The binder covers a patch of human retinol-binding protein 1 made up of a helical stretch and the loops beside it, where small hydrophobic side chains lie among charged and polar ones. The binder is an antibody Fv.

Target sequence: MPVDFTGYWKMLVNENFEEYLRALDVNVALRKIANLLKPDKEIVQDGDHMIIRTLSTFRNYIMDFQVGKEFEEDLTGIDDRKCMTTVSWDGDKLQCVQKGEKEGRGWTQWIEGDELHLEMRVEGVVCKQVFKKVQ

Starting design: VH: EVQLVESGGGLVQPGGSLKLSCAASGFTISKYLMNWVRQAPGKGLEWVARIDDEDNGSDTYYADSVKDRFTISRDDSKNTAYLQMNNLKTEDTAVYYCARDLESVDDDINYWGQGTLVTVSS VL: QTVVTQEPSLTVSPGGTVTLTCGSSTGAVGDRALVNWVQQKPGQAPRGLIGSINKRYSGTPARFSGSLLGGKAALTLSGVQPEDEAEYYCLLVYGRNGVFGGGTKLTVL

Predicted complex (target, then binder):
């Protein structure tokens, strides 16, 4: 049975997020705002179709994709880049590769009990986030 | 009193080089983001370069129009920022301003110098 | 690539109200951009007015207010004074570097 990420998730941990954004050349002012936010994740999973909403009082970021199918990801409002992005299963984990200007850009997402774990990577910098399921 | 004084402008031929200075007083320059902004005659403002404060790693950023030709730097012992301009073109002709905290998220006033004129002409 | 568009010129009578807008070619200004407003009077260096969309800097008269309006940044002057005659630039920061608009020349007649 595949892992089901569906749910509403509240942030518990946000480690090294500012350095992750710095590696993406994100403006200092925006990094300071973003580092103070505790975004929620709202995930709807329907087979291989997945919608991941990252929701905050400042900005929202929405991914809507088919697992296994490469798509153009528009990162306007993050670092203003476009990537050719593929999300695939690696066992019970989602693996994301974001091909573009920045090397090693991607993330890994998995569940441990009622916690959603997200590891984001770019150019050797790693940000770890943990969310708790609330619905 | 916060002040920014630009200097080093002048007349230069295409392909030449020029180094601008921005002398800061009333604050410690390494604690703030510093920017160069230019204004061609009769035109609007164009952001040129930024150097981040020391707590944010003193990273440097450039407009595409000047990337690889201009270099922003800071000498903390002299409380001064610089803009090294190489391979100058006629379209680089402008008044060059230095500015503190151009993209502030707080109530701090951004501060501007009075500008220094750079003319690139034969 | 990003183009930030402002009205080239606007005219307002003393005591009147005028709204300047600032839009982006990359999409709605909304919550995706950090918005700053700068005033430049003739023959003078620029001066910051408003940061973070709607936060007046110290010394900015209360008649200046910033907002988001219909997918654009907006600067509203209520009770315009003759000394408000100037060029007004917005600076938009989406993710990496700011982009200035072309400026609005405000004439007070």
């Amino acid at each position: 049975m595949p892992v089901d990420f569906t749910g509403y998730w509240k942030m518990l941990v946000n480690e090294n997020f500012e350095e992750y954004l710095r590696a993406l050349d994100v403006n200092v002012a925006l990094r300071k705002i973003a580092n103070l936010l505790k975004p929620d994740k709202e995930i709807v999973q329907d087979g291989d179709h997945m919608i991941i909403r990252t929701l905050s009082t400042f900005r929202n970021y929405i991914m809507d994709f088919q697992v296994g199918k490469e798509f153009e990801e528009d990162l306007t409002g993050i670092d203003d880049r476009k990537c050719m992005t593929t999300v695939s299963w690696d066992g019970d984990k989602l693996q994301c590769v974001q091909k573009g200007e920045k090397e090693g850009r991607g993330w890994t997402q998995w569940i441990e009990g009622d916690e959603l774990h997200l590891e984001m990577r770019v150019e050797g910098v790693v940000c770890k986030q943990v969310f708790k399921k609330v619905q | 009193e916060v002040q920014l004084v630009e200097s080093g402008g002048g007349l230069v031929q295409p392909g030449g080089s020029l180094k601008l200075s921005c002398a800061a007083s009333g604050f410690t320059i390494s604690k703030y983001l510093m920017n160069w902004v230019r204004q061609a005659p009769g035109k609007g403002l164009e952001w040129v370069a930024r150097i981040d404060d020391e707590d944010n790693g003193s990273d440097t950023y450039y407009a595409d129009s000047v990337k690889d030709r201009f270099t922003i730097s800071r000498d903390d012992s002299k409380n001064t920022a610089y803009l090294q301009m190489n391979n100058l073109k006629t379209e680089d002709t402008a008044v060059y301003y230095c500015a503190r905290d151009l993209e502030s998220v707080d109530d701090d006033i951004n501060y501007w110098g009075q500008g220094t004129l750079v003319t690139v002409s034969s | 690539q990003t183009v930030v568009t402002q009205e080239p010129s606007l005219t307002v009578s003393p005591g009147g109200t005028v709204t300047l807008t600032c839009g982006s070619s990359t999409g709605a200004v909304g919550d995706r951009a950090l918005v700053n407003w700068v005033q430049q009077k003739p023959g003078q260096a620029p001066r910051g007015l408003i940061g973070s969309i709607n936060k007046r800097y110290s010394g900015t008269p209360a008649r200046f207010s910033g907002s988001l309006l219909g997918g654009k940044a907006a600067l509203t002057l209520s009770g315009v004074q003759p000394e408000d005659e100037a060029e007004y630039y917005c600076l938009l920061v989406y993710g990496r570097n700011g982009v200035f608009g072309g400026g609005t020349k405000l004439t007070v007649l």

All structures and binding changes here are computed, and none has been checked by measurement. Numbering is sequential along each chain. Binder residues are labelled heavy or light, and all others belong to the target. Each round is compared with the baseline, the best design so far.

## Round 1

Heavy Asn56Glu alters a CDR-H2 residue that rests on Val28 and hydrogen-bonds to Lys32. Light Arg32Asn alters a CDR-L1 residue whose backbone bonds to Arg59. The predicted bottom line is poorer binding, so the baseline stays.

Heavy Glu56 forms salt bridges with Arg31 and Lys32, and light Asn32 adds packing against Phe58 and Arg59. However, the new glutamate also lies near Glu18. Repulsion may outweigh the gains, though either mutation could be responsible.

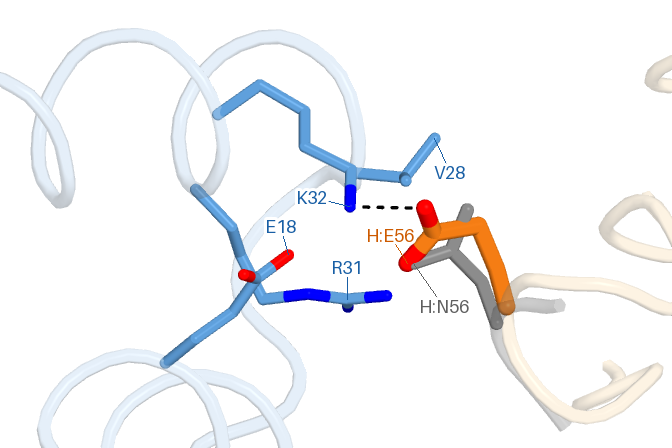
Heavy Asn56Glu, old side chain gray and new orange, with target Glu18, Val28, Arg31 and Lys32 in blue. Dashes in these pictures mark polar contacts in a single prediction; only those that persist from model to model count as bonds in the text.

## Round 2

Light Arg32Gly and light Ala33Tyr change CDR-L1, where the arginine's backbone bonds to Arg59 and the alanine grazes it. After these mutations, predicted affinity is higher, and both enter the baseline.

Light Gly32 keeps the backbone bond, while light Tyr33 makes no lasting contact. Light Thr26 now meets Thr76, and light Tyr94 packs against Arg59 and Gly77. The pair may help indirectly, by letting the loops settle differently.

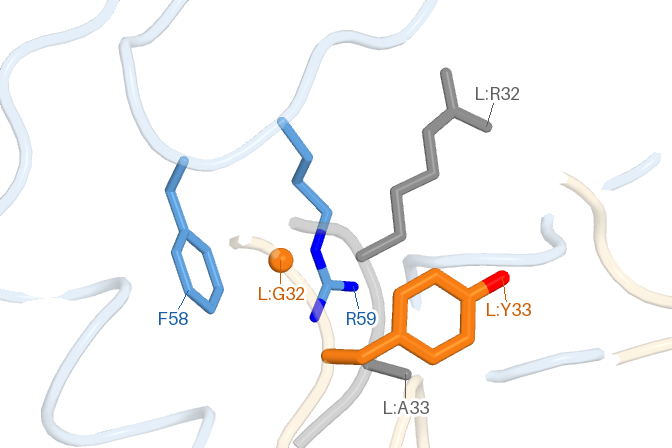
Light Arg32Gly and light Ala33Tyr with Phe58 and Arg59, the old binder overlaid on the new pose.

## Round 3

Light Gly98Glu adds an acid at a CDR-L3 position with no stable target contact. It appears to have essentially no effect on modelled binding and is not kept.

Light Glu98 brushes Asn27, while heavy Glu103 loses its hydrogen bond to that residue. Gains and losses may cancel.

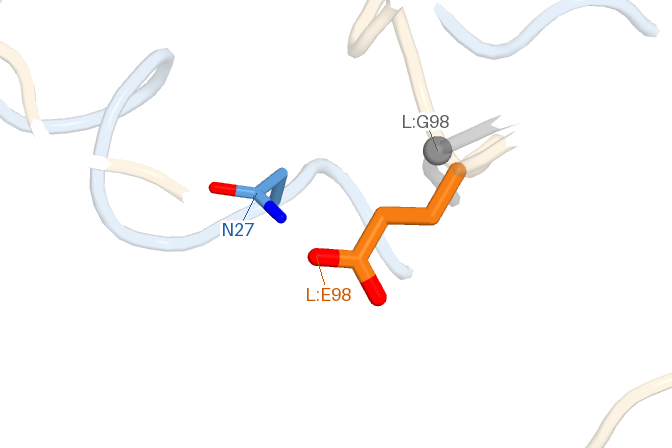
Light Gly98Glu with Asn27.

## Round 4

Light Asp31Tyr replaces a CDR-L1 residue that skims Phe58. Light Gly95Tyr replaces a CDR-L3 glycine bonded to Asn27, backbone to backbone. The model indicates impaired binding, and both are dropped.

Light Tyr31 rests on Phe58, and light Tyr95 keeps the backbone bond while reaching Asp79 and Asp80. However, light Tyr94 leaves Gly77 and light Arg96 loses its bond to Asp79, suggesting that the added bulk displaces neighbours.

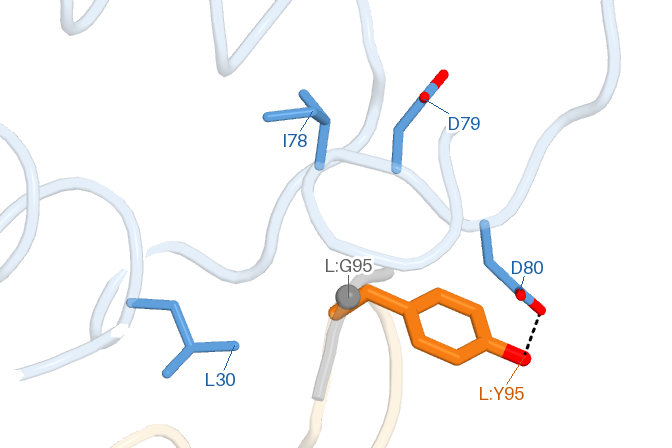
Light Gly95Tyr with Leu30, Ile78, Asp79 and Asp80.

## Round 5

Heavy Asn56Ile removes the amide that bonds to Lys32, and light Leu34Trp enlarges a CDR-L1 side chain resting on Leu30. This variant is predicted to bind far less strongly, so the baseline holds.

No reliable pose emerges from which to read contacts. Tryptophan may be too large to fit against the helix, but its effect is not isolated.

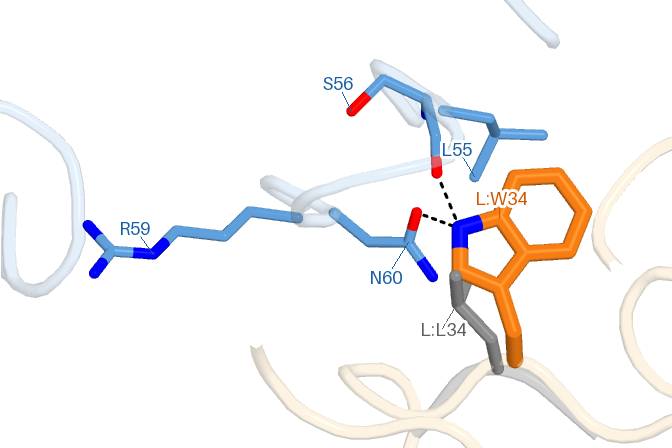
Light Leu34Trp with Leu55, Ser56, Arg59 and Asn60, the old binder overlaid on the new pose.

## Round 6

Light Gly32Asp changes the glycine bonded to Arg59, and light Val93Lys changes a CDR-L3 residue lying against Asn27 and Leu30. The computed verdict is much poorer binding, and neither is kept.

The binder cannot be placed with confidence. One plausible cost is burying a charged lysine against hydrophobic Leu30.

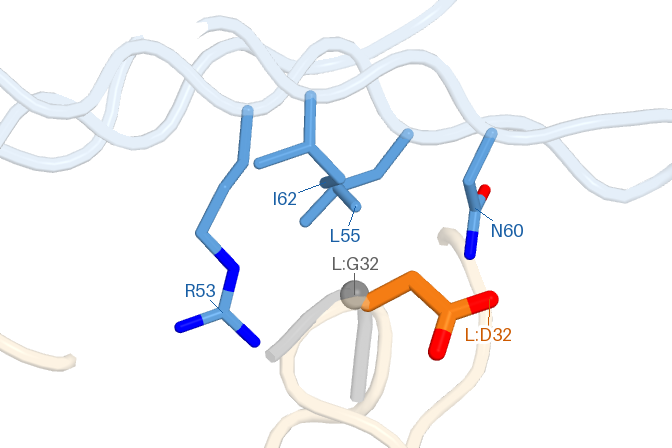
Light Gly32Asp with Arg53, Leu55, Asn60 and Ile62, the old binder overlaid on the new pose.

## Round 7

Heavy Asn56Ser shortens the side chain touching Val28 and Lys32, and light Gly98Glu again replaces a glycine with no steady contact. After both, expected affinity is higher, and the pair is carried forward.

Heavy Ser56 only grazes the target. Light Glu98 takes over the Asn27 hydrogen bond from heavy Glu103, light Asn97 bonds to Asp80, and light Gly32 switches its backbone bond from Arg59 to Phe58. Since light Gly98Glu alone is neutral, the serine seems to matter, by itself or together with the glutamate.

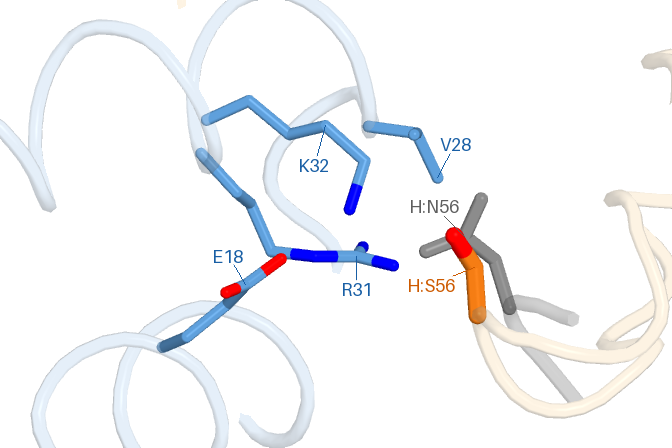
Heavy Asn56Ser with Glu18, Val28, Arg31 and Lys32.

## Round 8

Light Asn97Gln lengthens the CDR-L3 amide that hydrogen-bonds to Asp80. It appears to improve binding in the model and joins the baseline.

The glutamine gives up that bond, and light Tyr94 moves from Asp80 to Thr76 and Gly77. This repacking may be worth more than a hydrogen bond that water can replace.

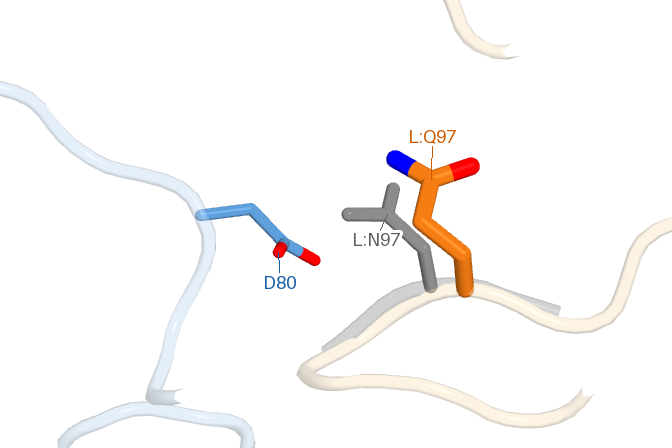
Light Asn97Gln with Asp80.

## Round 9

Heavy Glu103Phe puts an aromatic ring where a CDR-H3 acid rests on Ala29. The model returns essentially unaltered binding, so the glutamate stays.

The ring scarcely reaches Ala29, which suggests that neither side chain contributes much here.

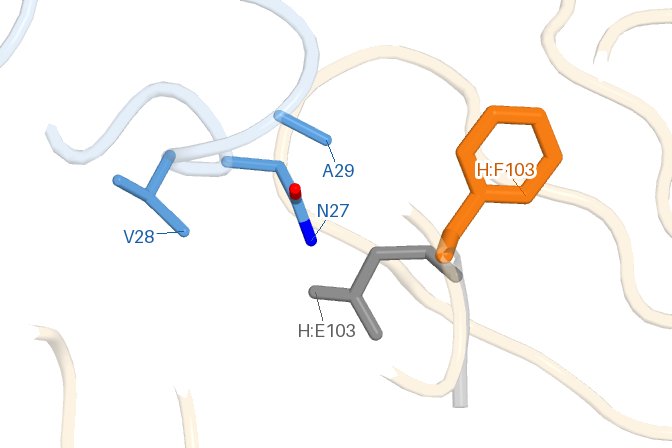
Heavy Glu103Phe with Asn27, Val28 and Ala29.

## Round 10

Light Gly32Glu and light Gly95Thr replace glycines that bond to the backbones of Phe58 and Asn27, respectively. The variant is expected to bind far more weakly and is set aside.

Light Glu32 contacts Phe58 and Arg59, and light Thr95 adds contacts with Leu30 and Asp80. Meanwhile light Val93 loses Leu30, light Leu34 loses Ile33 and light Tyr94 loses Thr76. The new side chains may pry apart more valuable packing.

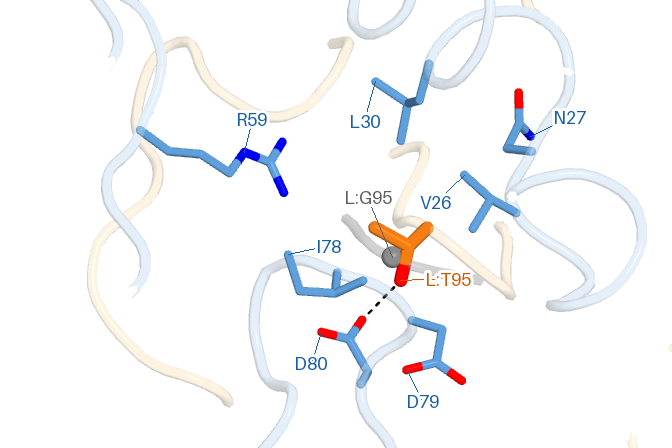
Light Gly95Thr with Asn27, Leu30, Arg59 and Asp80.

## Round 11

Heavy Ser56Thr adds a methyl group to a residue with only glancing contacts. Light Arg96Lys replaces a CDR-L3 arginine that lies against Asp25, Asp79 and Arg81 and bonds to the Asp79 backbone. The bottom line is much poorer predicted binding, and the baseline stands.

Heavy Thr56 rests on Val28, and heavy Asp52 loses its salt bridge to Arg31. Light Lys96 keeps the charge but loses the Asp79 bond and the Arg81 packing. Either disturbance could explain the drop.

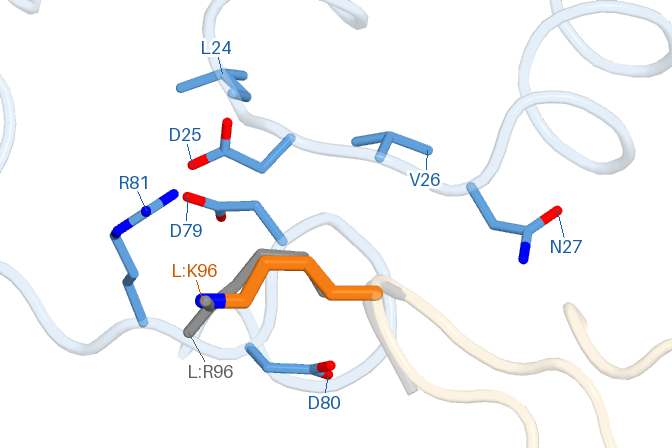
Light Arg96Lys with Asp25, Asp79, Asp80 and Arg81.

## Round 12

Heavy Arg50Ser trims a CDR-H2 residue that brushes Asn27 and Val28, while light Arg96Asp reverses the charge beside Asp25 and Asp79. After these mutations, computed affinity is far lower, and neither is retained.

The pose is too uncertain to interpret. An aspartate would plausibly repel both target acids, although losing heavy Arg50 may also matter.

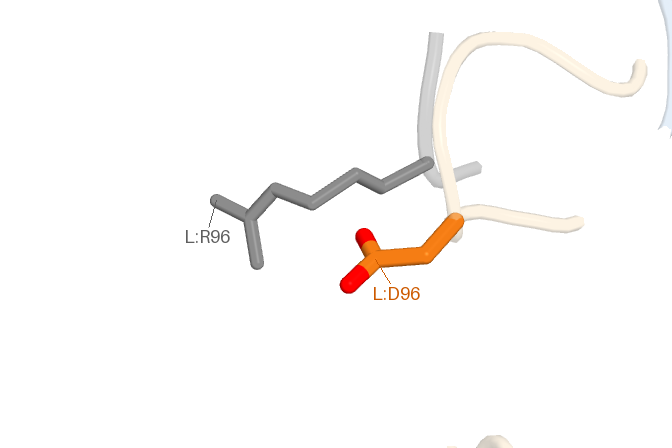
Light Arg96Asp, the old binder overlaid on the new pose, with no target residue near enough to draw.

## Round 13

Heavy Asp59Tyr removes the CDR-H2 acid paired with Arg22, and light Arg96Lys again replaces the arginine bonded to Asp79. Together they appear to impair modelled binding severely, leaving the baseline unchanged.

There is no trustworthy pose. Tyrosine cannot form the salt bridge, and lysine lacks arginine's broad hydrogen-bonding head, so both may contribute.

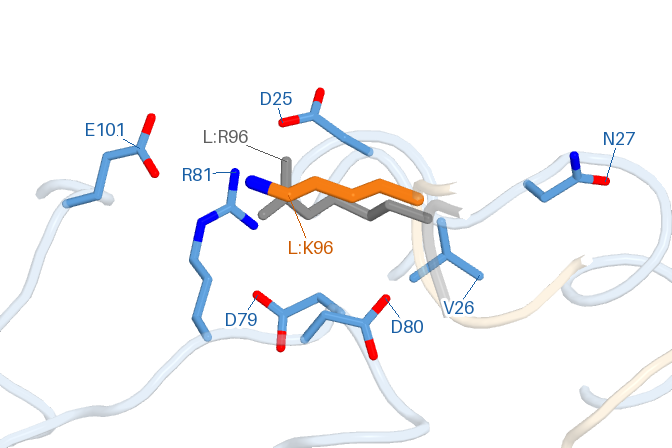
Light Arg96Lys with Asp25, Asn27, Asp79 and Arg81.

## Round 14

Heavy Leu33Val shortens a CDR-H1 side chain packed against Val28. The model gives slightly improved binding, and the valine is adopted.

It touches Val28 only faintly, and the contacts do not explain the small gain.

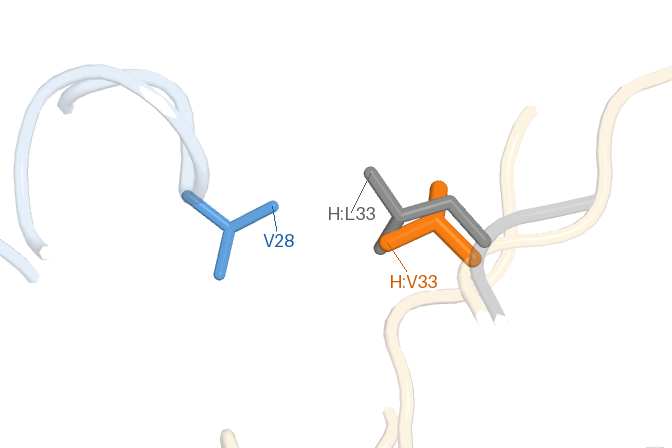
Heavy Leu33Val with Val28.

## Round 15

In CDR-H3, heavy Glu103Phe replaces a residue now skimming Asn27 and Ala29, and heavy Val105Leu replaces one resting on Ala29 and Ile33. The variant is predicted to bind about as strongly and is not kept.

Heavy Phe103 covers Ala29, while heavy Leu105 retains only Ile33. Packing seems to be redistributed without being increased.

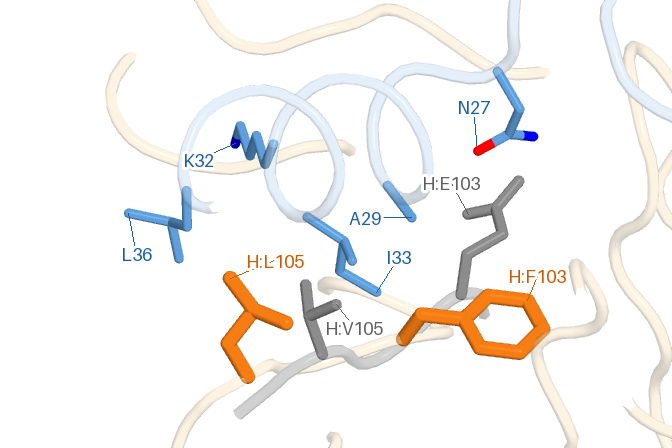
Heavy Val105Leu and heavy Glu103Phe with Asn27, Ala29, Lys32, Ile33 and Leu36.

## Round 16

Heavy Val105Leu enlarges the residue on Ala29 and Ile33, and light Gln97Asn restores asparagine where glutamine grazes Asp80. The computed verdict is binding largely unaffected, so the baseline remains.

Heavy Leu105 keeps both contacts and light Asn97 regains its Asp80 bond, but heavy Asp53 loses a salt bridge to Lys32 and light Glu98 its bond to Asn27. These trades may balance, and the advantage of glutamine in round 8 may depend on context.

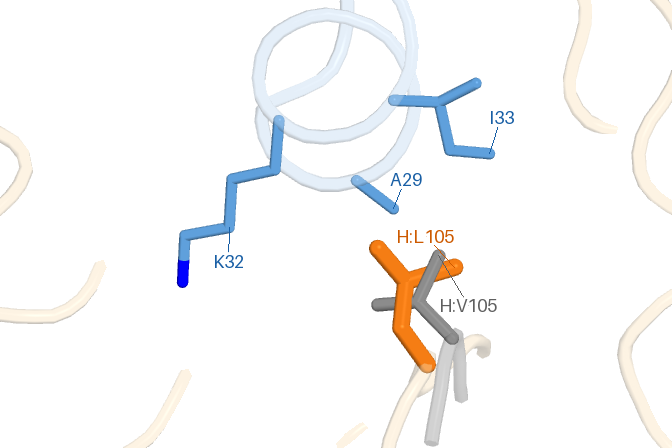
Heavy Val105Leu with Ala29, Lys32 and Ile33.

## The resulting design

The best design overall comes from round 14 and is predicted to bind far better than the start. Its heavy chain carries Leu33Val and Asn56Ser, and its light chain Arg32Gly, Ala33Tyr, Asn97Gln and Gly98Glu. Its interface is modelled with confidence.

Final design: VH: EVQLVESGGGLVQPGGSLKLSCAASGFTISKYVMNWVRQAPGKGLEWVARIDDEDSGSDTYYADSVKDRFTISRDDSKNTAYLQMNNLKTEDTAVYYCARDLESVDDDINYWGQGTLVTVSS VL: QTVVTQEPSLTVSPGGTVTLTCGSSTGAVGDGYLVNWVQQKPGQAPRGLIGSINKRYSGTPARFSGSLLGGKAALTLSGVQPEDEAEYYCLLVYGRQEVFGGGTKLTVL

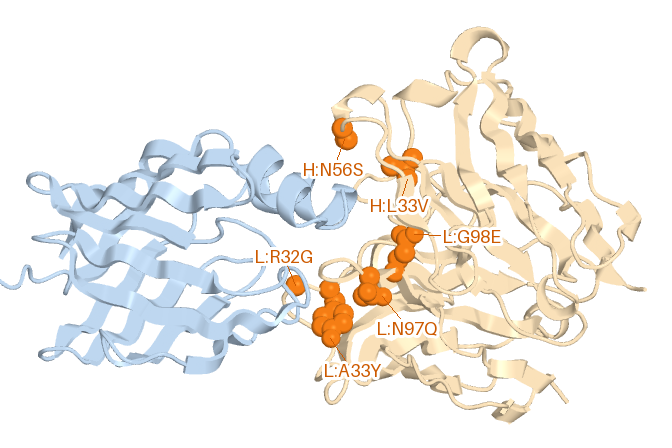
The final complex, target pale blue and binder pale orange, with side chains that differ from the start as orange spheres.

## What the target wants

The predictions favor modest hydrophobic side chains against Ala29, Leu30 and Ile33, supplied by light Leu34, light Val93 and heavy Val105, where leucine also seems tolerated. Acids meet the nearby bases: heavy Asp52 pairs with Arg31, heavy Asp53 with Lys32 and heavy Asp59 with Arg22. Heavy Tyr61 and light Tyr94 cover Asp25 and Gly77.

They also favor arginine at light 96, against Asp25 and Asp79, and glycines at light 32 and 95, where the backbones meet. Serine at heavy 56 works alongside light Glu98, which bonds to Asn27. An aromatic ring at heavy 103 brings no predicted gain.

The changes to avoid are added bulk at light 32, 34 and 95 or heavy 56, a charge at light 93, and replacement of light Arg96, heavy Arg50 or heavy Asp59. These warnings all come from paired mutations, so individual blame is uncertain. Across the series, the predictions tend to favor preserving the close fit over adding contacts.